The target was a bacterial MepB family protein: MIAIPNFLYKTNELVFNKLGLEIKSISLEKESADYNPCQLLLNEKKALFRTAKITPTKTGQFVTLWKRIPKGPIAPFAIEDNFDLVIINTETENHFGQFVFPKSILIEKGIFSTALKEGKRAIRVYPPWDKTTSKQAQQTQQWQLKYFMVIPFEKDVASQLYF

The starting antibody Fv, with its heavy (HC) and light (LC) chains each numbered sequentially, was: VH: EVQLVQSGAEVKKPGSSVKVSCKASGGSLNKYLISWVRQAPGQGLEWMGGIILLADTINYAQKFQGRVTITADESTSTAYMELSSLRSEDTAVYYCARYSLGPSYSKTDNVSWGQGTLVTVSS VL: NFMLTQPHSVSESPGKTVTISCTRSSGSIGNYWVYWYQQRPGSAPTTVIYRNNNRASGVPDRFSGSIDSSSNSASLTISGLKTEDEADYYCQSGGDSIVALVFGGGTKLTVL

The two are predicted to dock like this:
Amino acid sequence: MIAIPNFLYKTNELVFNKLGLEIKSISLEKESADYNPCQLLLNEKKALFRTAKITPTKTGQFVTLWKRIPKGPIAPFAIEDNFDLVIINTETENHFGQFVFPKSILIEKGIFSTALKEGKRAIRVYPPWDKTTSKQAQQTQQWQLKYFMVIPFEKDVASQLYF
Amino acid sequence: EVQLVQSGAEVKKPGSSVKVSCKASGGSLNKYLISWVRQAPGQGLEWMGGIILLADTINYAQKFQGRVTITADESTSTAYMELSSLRSEDTAVYYCARYSLGPSYSKTDNVSWGQGTLVTVSS
Amino acid sequence: NFMLTQPHSVSESPGKTVTISCTRSSGSIGNYWVYWYQQRPGSAPTTVIYRNNNRASGVPDRFSGSIDSSSNSASLTISGLKTEDEADYYCQSGGDSIVALVFGGGTKLTVL
């Protein structure tokens, strides 16, 4: 049995176990520890895991999403990076939920690097309880919410995101 | 090293269609951006459209919307560009180009160009 | 929506340095990778610079690419100019989708 970090207990119990997703391996990332960065093998699915943070003056929640080139700079992820999903937990005192992004949407939205555009090293996510006011934030929230589930979740919603 | 080999020159009549092929010898199309670019005599490079198969994304330049169709067959590593309703101003050399999708910190070439296909449209 | 503007032609003597500019009319040049292509008469383009400032395989060190955010432009610089550098040079950046390309109008480099 692998050791489960404290930050994953709730997600493992409330999400992975209920969906029949077994954590086969966990690889903790050394940097950006405040965002709980790790790589998970969930059955046969390779996932990047992060916990987003509330920041004082901005709507939404901030999360780093970069890789370290060995002995080099940080870089955005790209299509050739070997994973299937990015899981981003969001939590307030009164709310808990998670974004489950397939790699394909992150490429489409320019978060992952493409041949034409450098991707992003960090993003802001907007769960449904964050009230967006700018046009840009509202448009971002609109597409992101297609990949969001409240926890506890509706089984049909979770099945569409994970399967 | 990948080589993009395009189909041979064609002479076409106005109103007809042309379909140009671009085969990636020793390589794949799936995880690349495949772009079609043309060059009329004495003119610059003009983007026509592109495809990323892995991202299920195709887009065309507005000028060619409705006349151009780009497809790709991963099993044969071949991309295609079909241009319909040909006019004399469509006389050009048509190129395919293949772009790597991710950042690279090596000195590898990130864009491969086909040799070009001359399409002549004459009345 | 936007354009990449290059000078129509530049000329310079062997051994000197030339800089070819590529100015983006709207949106930040820094948001998109810039590529530079060399094209000799009768030939397909070949890549000189990829992703702003990386030399393609086999390209001499005297070729370099740079980005200037203040002027919203990219530049191709060729030092130690040789007669073999005489060609057309195109910049290329991204458009409004992950597949859309935009090319500059091209610059004819003459080595006198």
């Amino acid at each position: 049995m692998i050791a489960i970090p404290n930050f994953l207990y709730k997600t493992n119990e409330l999400v992975f176990n209920k969906l029949g997703l077994e954590i086969k391996s966990i690889s903790l990332e050394k940097e950006s520890a405040d965002y709980n960065p790790c790589q998970l093998l969930l059955n046969e699915k390779k996932a990047l895991f992060r916990t987003a943070k509330i920041t004082p003056t901005k709507t939404g929640q901030f999360v780093t999403l970069w890789k370290r080139i060995p002995k080099g700079p940080i870089a955005p992820f790209a299509i050739e990076d070997n994973f299937d999903l990015v899981i981003i937990n969001t939590e307030t005192e009164n709310h808990f939920g998670q974004f489950v992004f397939p790699k394909s949407i992150l490429i489409e939205k320019g978060i992952f690097s493409t041949a034409l555009k450098e991707g992003k090293r960090a993003i802001r996510v907007y769960p449904p309880w964050d009230k967006t006011t700018s046009k840009q934030a509202q448009q971002t929230q609109q597409w992101q919410l297609k990949y969001f589930m409240v926890i506890p979740f509706e089984k049909d919603v979770a099945s569409q995101l994970y399967f | 090293e990948v080589q993009l080999v395009q189909s041979g020159a064609e002479v076409k009549k106005p109103g007809s269609s042309v379909k140009v092929s671009c085969k990636a010898s020793g390589g794949s199309l799936n995880k690349y951006l495949i772009s079609w670019v043309r060059q009329a005599p004495g003119q610059g490079l003009e983007w026509m459209g592109g495809i990323i198969l892995l991202a299920d994304t195709i887009n065309y330049a507005q000028k060619f919307q409705g006349r151009v169709t780009i497809t790709a067959d991963e099993s044969t590593s071949t991309a295609y560009m079909e241009l319909s309703s040909l006019r004399s101003e469509d006389t050009a050399v048509y190129y395919c180009a293949r772009y790597s999708l991710g950042p690279s910190y090596s000195k590898t070439d990130n864009v491969s160009w086909g040799q070009g296909t001359l399409v002549t449209v004459s009345s | 929506n936007f354009m990449l503007t290059q000078p129509h032609s530049v000329s310079e003597s062997p051994g000197k340095t030339v800089t070819i500019s590529c100015t983006r009319s709207s949106g930040s040049i820094g948001n998109y990778w810039v590529y530079w292509y060399q094209q000799r008469p009768g030939s397909a383009p070949t890549t000189v610079i990829y992703r702003n400032n990386n030399r393609a395989s086999g390209v001499p060190d005297r070729f370099s690419g740079s980005i200037d955010s203040s002027s919203n432009s990219a530049s191709l610089t060729i030092s130690g100019l040789k007669t073999e550098d005489e060609a057309d040079y195109y910049c290329q950046s991204g458009g409004d989708s992950i597949v859309a390309l935009v090319f500059g109008g091209g610059t004819k480099l003459t080595v006198l």

All structures and rankings were predicted by computation, not measured.

The first mutant carried LC p.Ala100Gln, at a CDR-L3 position that only grazed target Leu116. It ranked level with the starting design, which remained the reference, the best design so far. Glutamine made the same marginal contact, suggesting that its extra length found little use.

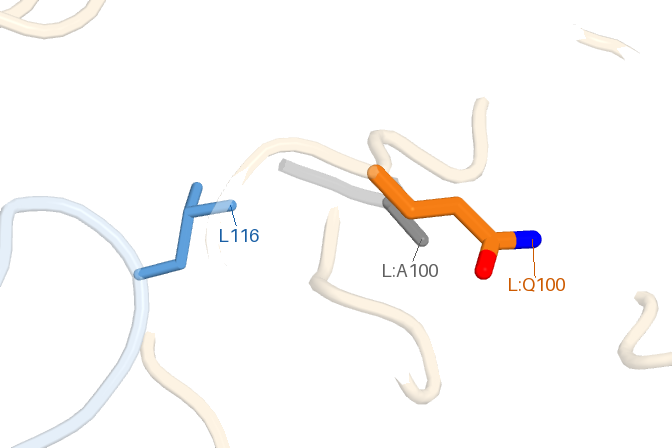
LC p.Ala100Gln is shown beside target Leu116, with the old side chain gray, the new one orange and the target blue. Here and below, any dashes link polar atoms that lie close in one sampled model; the description keeps to bonds found in a majority of the models.

HC p.Gly102Lys was next combined with LC p.Trp33Lys. The CDR-H3 glycine had hydrogen-bonded through its backbone to target Glu80. The CDR-L1 tryptophan had lain against target Leu116, Lys117 and Glu118 and bonded to the backbone at Thr114 and Leu116. This mutant ranked far lower and could not be placed reliably on the target. Loss of the aromatic surface was a plausible cause, but either lysine could have been responsible.

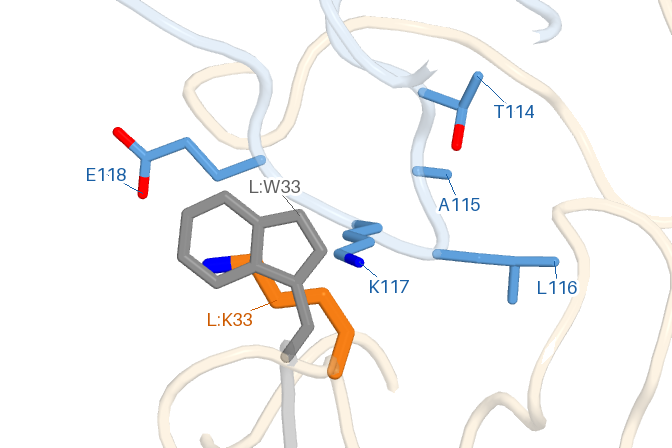
LC p.Trp33Lys is shown with target Thr114 through Glu118.

LC p.Leu101Lys replaced a CDR-L3 leucine that rested against target Leu116. The ranking fell steeply, and no dependable arrangement of the complex emerged. A charged side chain probably suited this hydrophobic contact poorly, since burying a charge means stripping away its water.

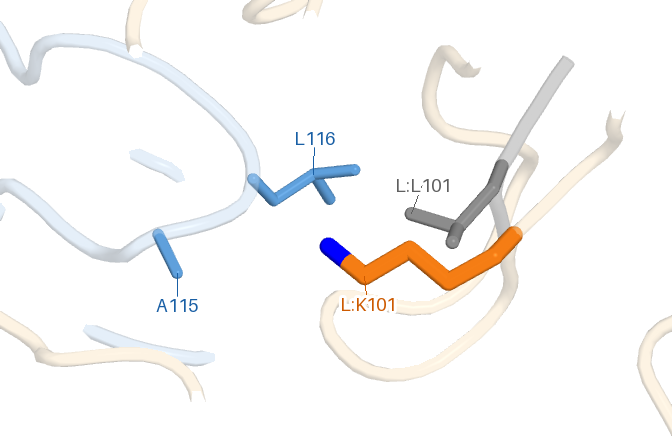
LC p.Leu101Lys is shown with target Ala115 and Leu116.

LC p.Trp33Tyr put a smaller aromatic ring in place of the tryptophan lying along target Leu116 to Glu118. The mutant ranked higher and became the reference. Tyrosine kept that packing and the backbone bond to target Leu116, and also reached Ala115. The hydrogen bond to target Thr114 disappeared, as did that between HC Gly102 and target Glu80, so a better fit of the ring may have outweighed both.

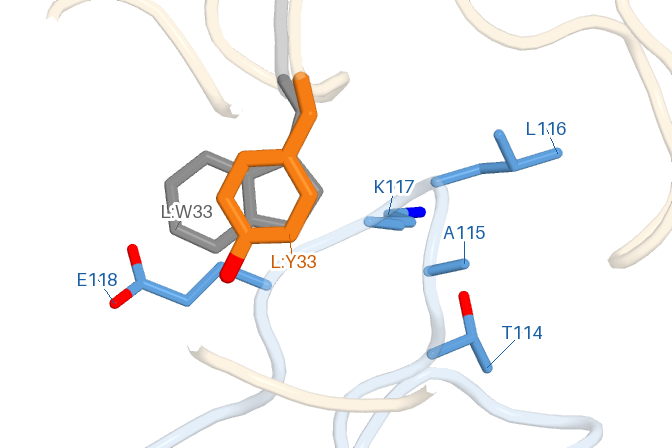
LC p.Trp33Tyr is shown with target Thr114 through Glu118.

HC p.Gly102Ser altered a glycine that now only brushed target Ala78, Ser113 and Thr114. The ranking hardly moved, and glycine was retained. Serine hydrogen-bonded to target Glu80, and CDR-H2 gained contacts with target Ile79 and Glu80, but these additions brought no evident benefit.

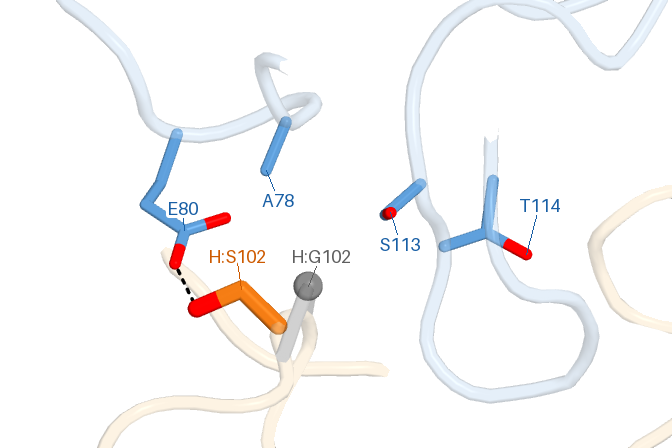
HC p.Gly102Ser is shown with target Ala78, Glu80, Ser113 and Thr114.

HC p.Ser104Tyr enlarged a CDR-H3 residue that had no consistent partner on the target. It ranked higher and was carried forward. The tyrosine met target Lys67, Ile69 and Ala75 and hydrogen-bonded to the backbone of Pro76. The antibody also shifted, giving up contacts with target Ile79 and gaining others at Glu80 and Ile107. The likely advantage was reach, as the ring and its hydroxyl spanned a gap that serine could not.

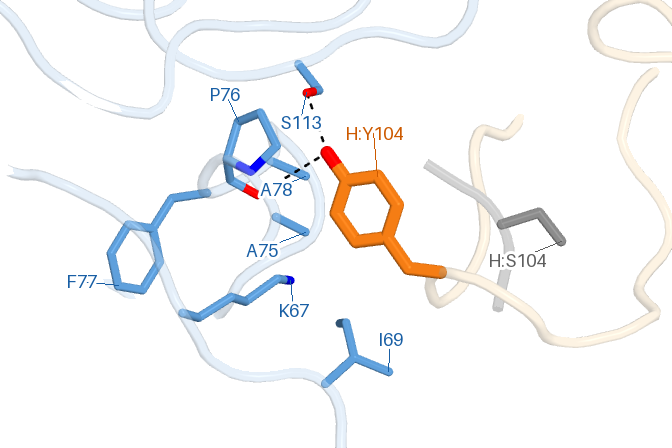
HC p.Ser104Tyr is shown with target residues including Lys67, Ile69, Ala75 and Pro76.

The next mutant paired HC p.Tyr99Trp with LC p.Val99Gly. The CDR-H3 tyrosine had pressed against target Ala115 and Leu116, while the CDR-L3 valine had skimmed Leu116. The pair ranked far below the reference. Tryptophan kept only the Ala115 contact, and HC Tyr32 and Leu101 lost their interactions with target Glu80. The bulkier ring may have fitted badly, or glycine may have loosened its loop.

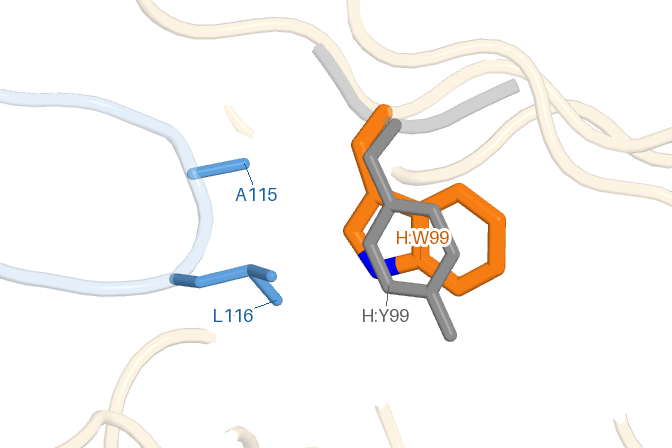
HC p.Tyr99Trp is shown with target Ala115 and Leu116.

HC p.Gly102Ser was then tried in the reference containing HC Tyr104, where the glycine backbone again bonded to target Glu80. This time it ranked lower. Serine kept that bond and added its own contacts with Glu80, but neighboring HC Leu101 exchanged its interactions with target Glu80 and Ser113 for packing against Ile79. The local gain apparently came at the expense of the surrounding loop.

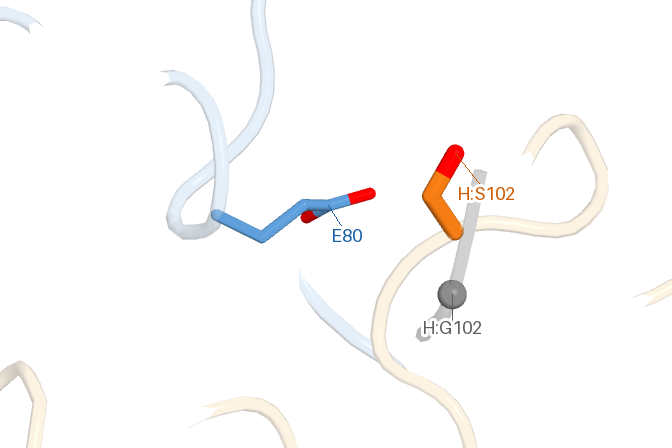
HC p.Gly102Ser is shown with target Glu80.

HC p.Tyr105Pro and LC p.Leu101Val together changed residues that contacted target Ile69 and Leu116, respectively. With the ranking essentially unchanged, neither was adopted. Proline made no lasting contact, and HC Tyr104 lost touch with target Lys67 and Ala75, while valine still reached target Leu116. The ring of HC Tyr105 thus seemed dispensable and a smaller hydrophobe at LC position 101 tolerable, although opposing effects could have canceled.

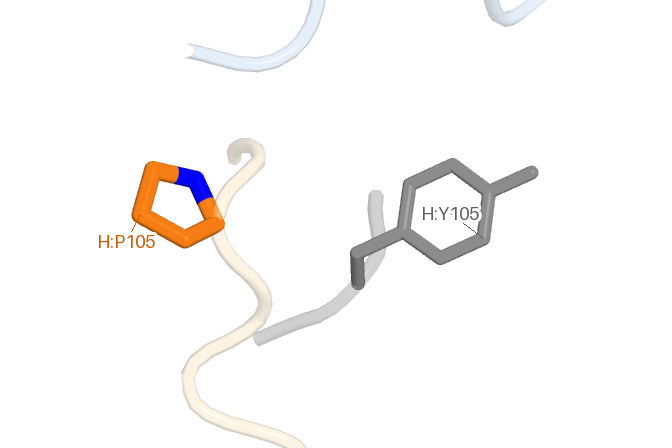
HC p.Tyr105Pro is shown with the earlier binder superimposed on the new pose.

LC p.Tyr33Trp reversed the earlier replacement, removing the tyrosine that covered target Ala115 through Glu118. The reversion ranked lower. Tryptophan touched the same residues and kept the backbone bond to target Leu116, so the contacts did not explain the difference. Tyrosine had nevertheless been preferred in two backgrounds.

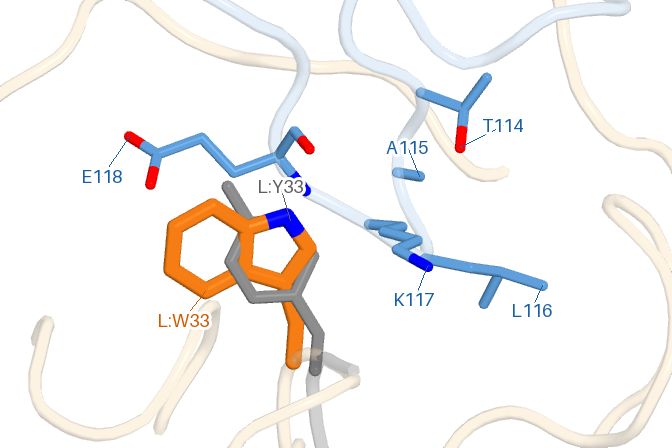
LC p.Tyr33Trp is shown with target Thr114 through Glu118.

HC p.Ala55Ile was introduced with LC p.Tyr32Asn. The CDR-H2 alanine had touched target Ile107, and the CDR-L1 tyrosine had leaned on target Lys117. This mutant ranked higher, and both replacements entered the reference. Isoleucine contacted Ser104 and Ile107 on a target helix, while HC Leu54 lost its contact with the latter. Asparagine only grazed target Leu116 and Lys117. Fuller packing against the helix was a reasonable explanation, but neither replacement was tested alone.

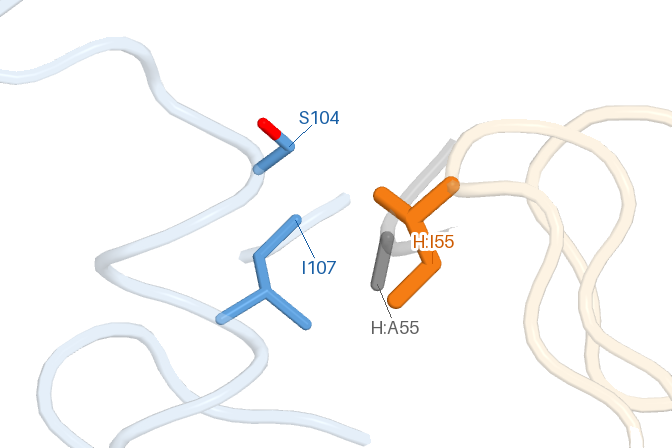
HC p.Ala55Ile is shown with target Ser104 and Ile107.

HC p.Ser100Ala removed a CDR-H3 hydroxyl that hydrogen-bonded to target Glu80. A lower ranking followed. Alanine had no stable contact with the target, and the other contacts persisted, which pointed to a useful bond between hydroxyl and carboxylate.

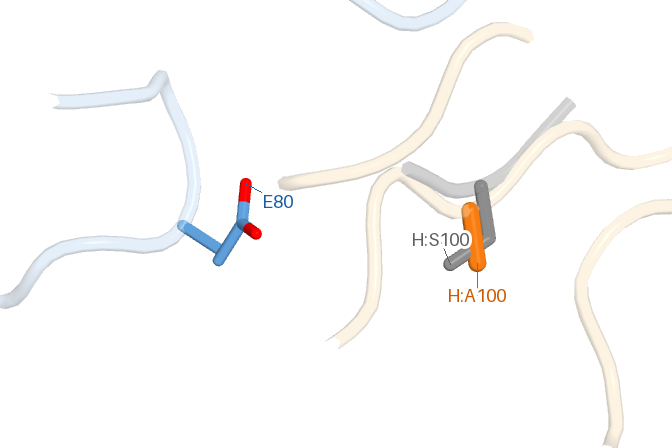
HC p.Ser100Ala is shown with target Glu80.

LC p.Gln92Arg and LC p.Val99Leu changed two CDR-L3 residues at the fringe of target Leu116. Together they ranked much lower. Both new side chains stayed peripheral, and although contacts formed with target Thr114 and Ile107 elsewhere, HC Tyr99 lost its packing against target Leu116. Added bulk or charge may have disturbed the fit around that leucine.

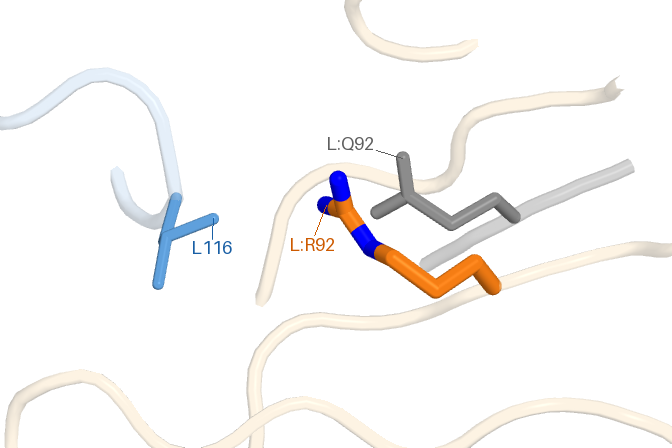
LC p.Gln92Arg is shown with target Leu116.

HC p.Gly102Ser was tested again, now alongside HC Ile55 and LC Asn32, in a reference whose glycine backbone still bonded to target Glu80. The mutant ranked far lower. A side-chain bond to Glu80 replaced the backbone bond, HC Leu101 rearranged its contacts, and HC Tyr104 lost target Ile69. Serine had been neutral only before HC Tyr104 arrived, suggesting that the shifted loop depended on the small size or conformational freedom of glycine.

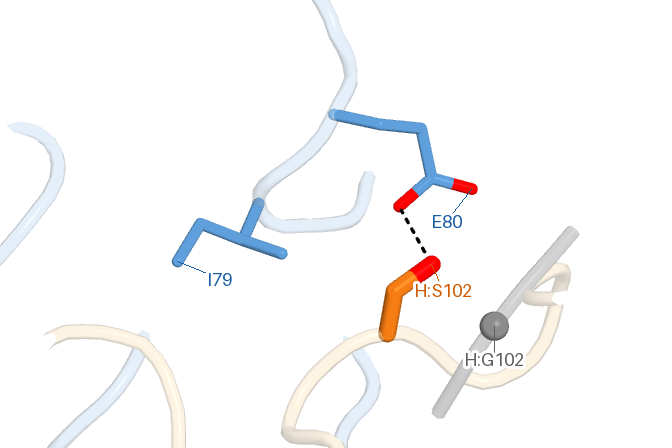
HC p.Gly102Ser is shown with target Ile79 and Glu80, with the earlier binder superimposed on the new pose.

Another mutant combined HC p.Ser100Leu with HC p.Tyr105Gln. The serine had bonded to target Glu80, whereas the tyrosine by now lacked a regular partner. The combination ranked lower than the reference. Leucine merely brushed target Ala115, glutamine found no steady partner, and HC Leu101 moved its packing from target Ser113 and Ala115 to Ile79. Loss of the serine hydroxyl was the likeliest cause, given the alanine result.

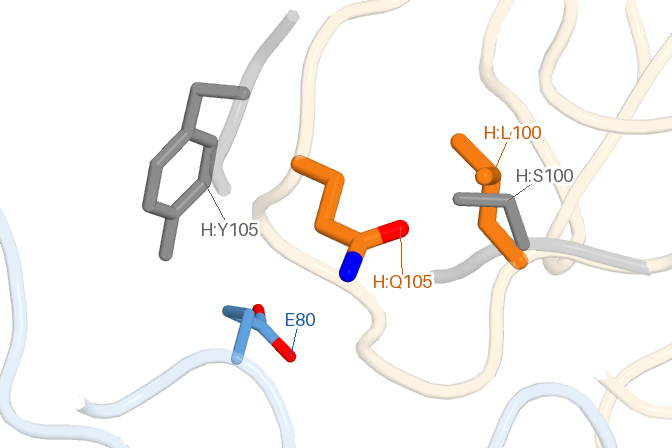
HC p.Ser100Leu and HC p.Tyr105Gln are shown with target Glu80, with the earlier binder superimposed on the new pose.

LC p.Ala100Glu placed a negative charge where alanine lightly touched target Leu116. It ranked about equally, and the reference stood. Like glutamine before it, glutamate scarcely engaged that leucine, consistent with a tolerant position at the edge of the interface.

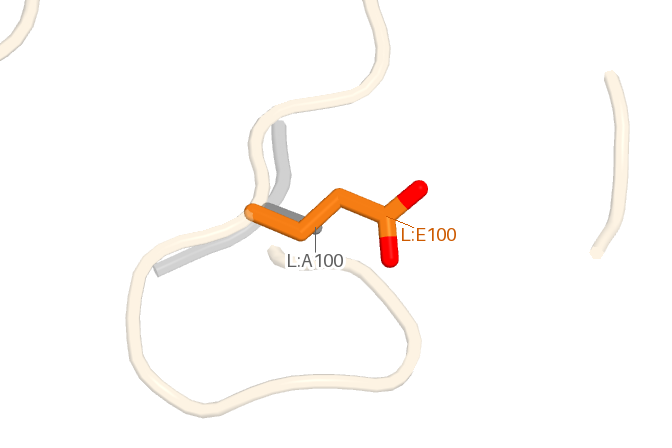
LC p.Ala100Glu is shown with no target residue near enough to draw.

The best design overall carried LC p.Trp33Tyr, HC p.Ser104Tyr, HC p.Ala55Ile and LC p.Tyr32Asn. It ranked far higher than the starting antibody and had a confidently predicted interface. Its sequence was: VH: EVQLVQSGAEVKKPGSSVKVSCKASGGSLNKYLISWVRQAPGQGLEWMGGIILLIDTINYAQKFQGRVTITADESTSTAYMELSSLRSEDTAVYYCARYSLGPYYSKTDNVSWGQGTLVTVSS VL: NFMLTQPHSVSESPGKTVTISCTRSSGSIGNNYVYWYQQRPGSAPTTVIYRNNNRASGVPDRFSGSIDSSSNSASLTISGLKTEDEADYYCQSGGDSIVALVFGGGTKLTVL

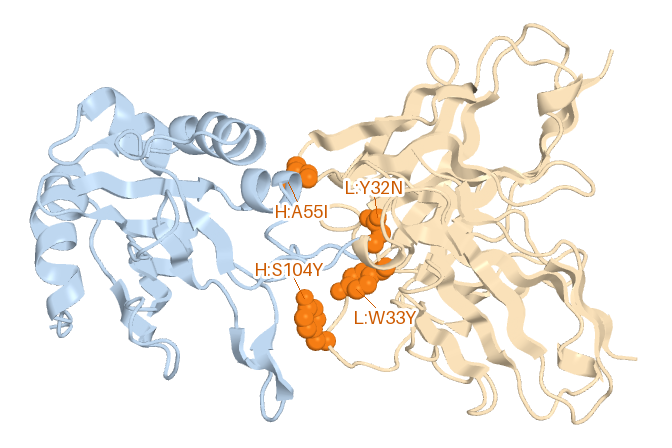
The whole complex is shown with the target pale blue, the binder pale orange and the replaced side chains as orange spheres.

Taken together, the predictions favored a binder that enclosed the target loop around Ala115 and Leu116 with aromatic and aliphatic side chains. This meant tyrosine in preference to tryptophan at LC position 33, tyrosine at HC position 99, and leucine or perhaps valine at LC position 101, with LC Tyr35 bonding to the target backbone. Target Glu80 was best served by the hydroxyl of HC Ser100 and the backbone of HC Leu101 and Gly102. Tyrosine at HC position 104 extended the interface to target Ile69, Ala75 and Pro76. HC Ile55, favored together with LC Asn32, covered target Ser104 and Ile107.

The predictions disfavored lysine at LC position 101, loss of the HC Ser100 hydroxyl, and serine at HC position 102 once HC Tyr104 was present. Paired replacements that separated HC Tyr99 from target Leu116 also fared poorly, while longer polar side chains at LC position 100 made little difference.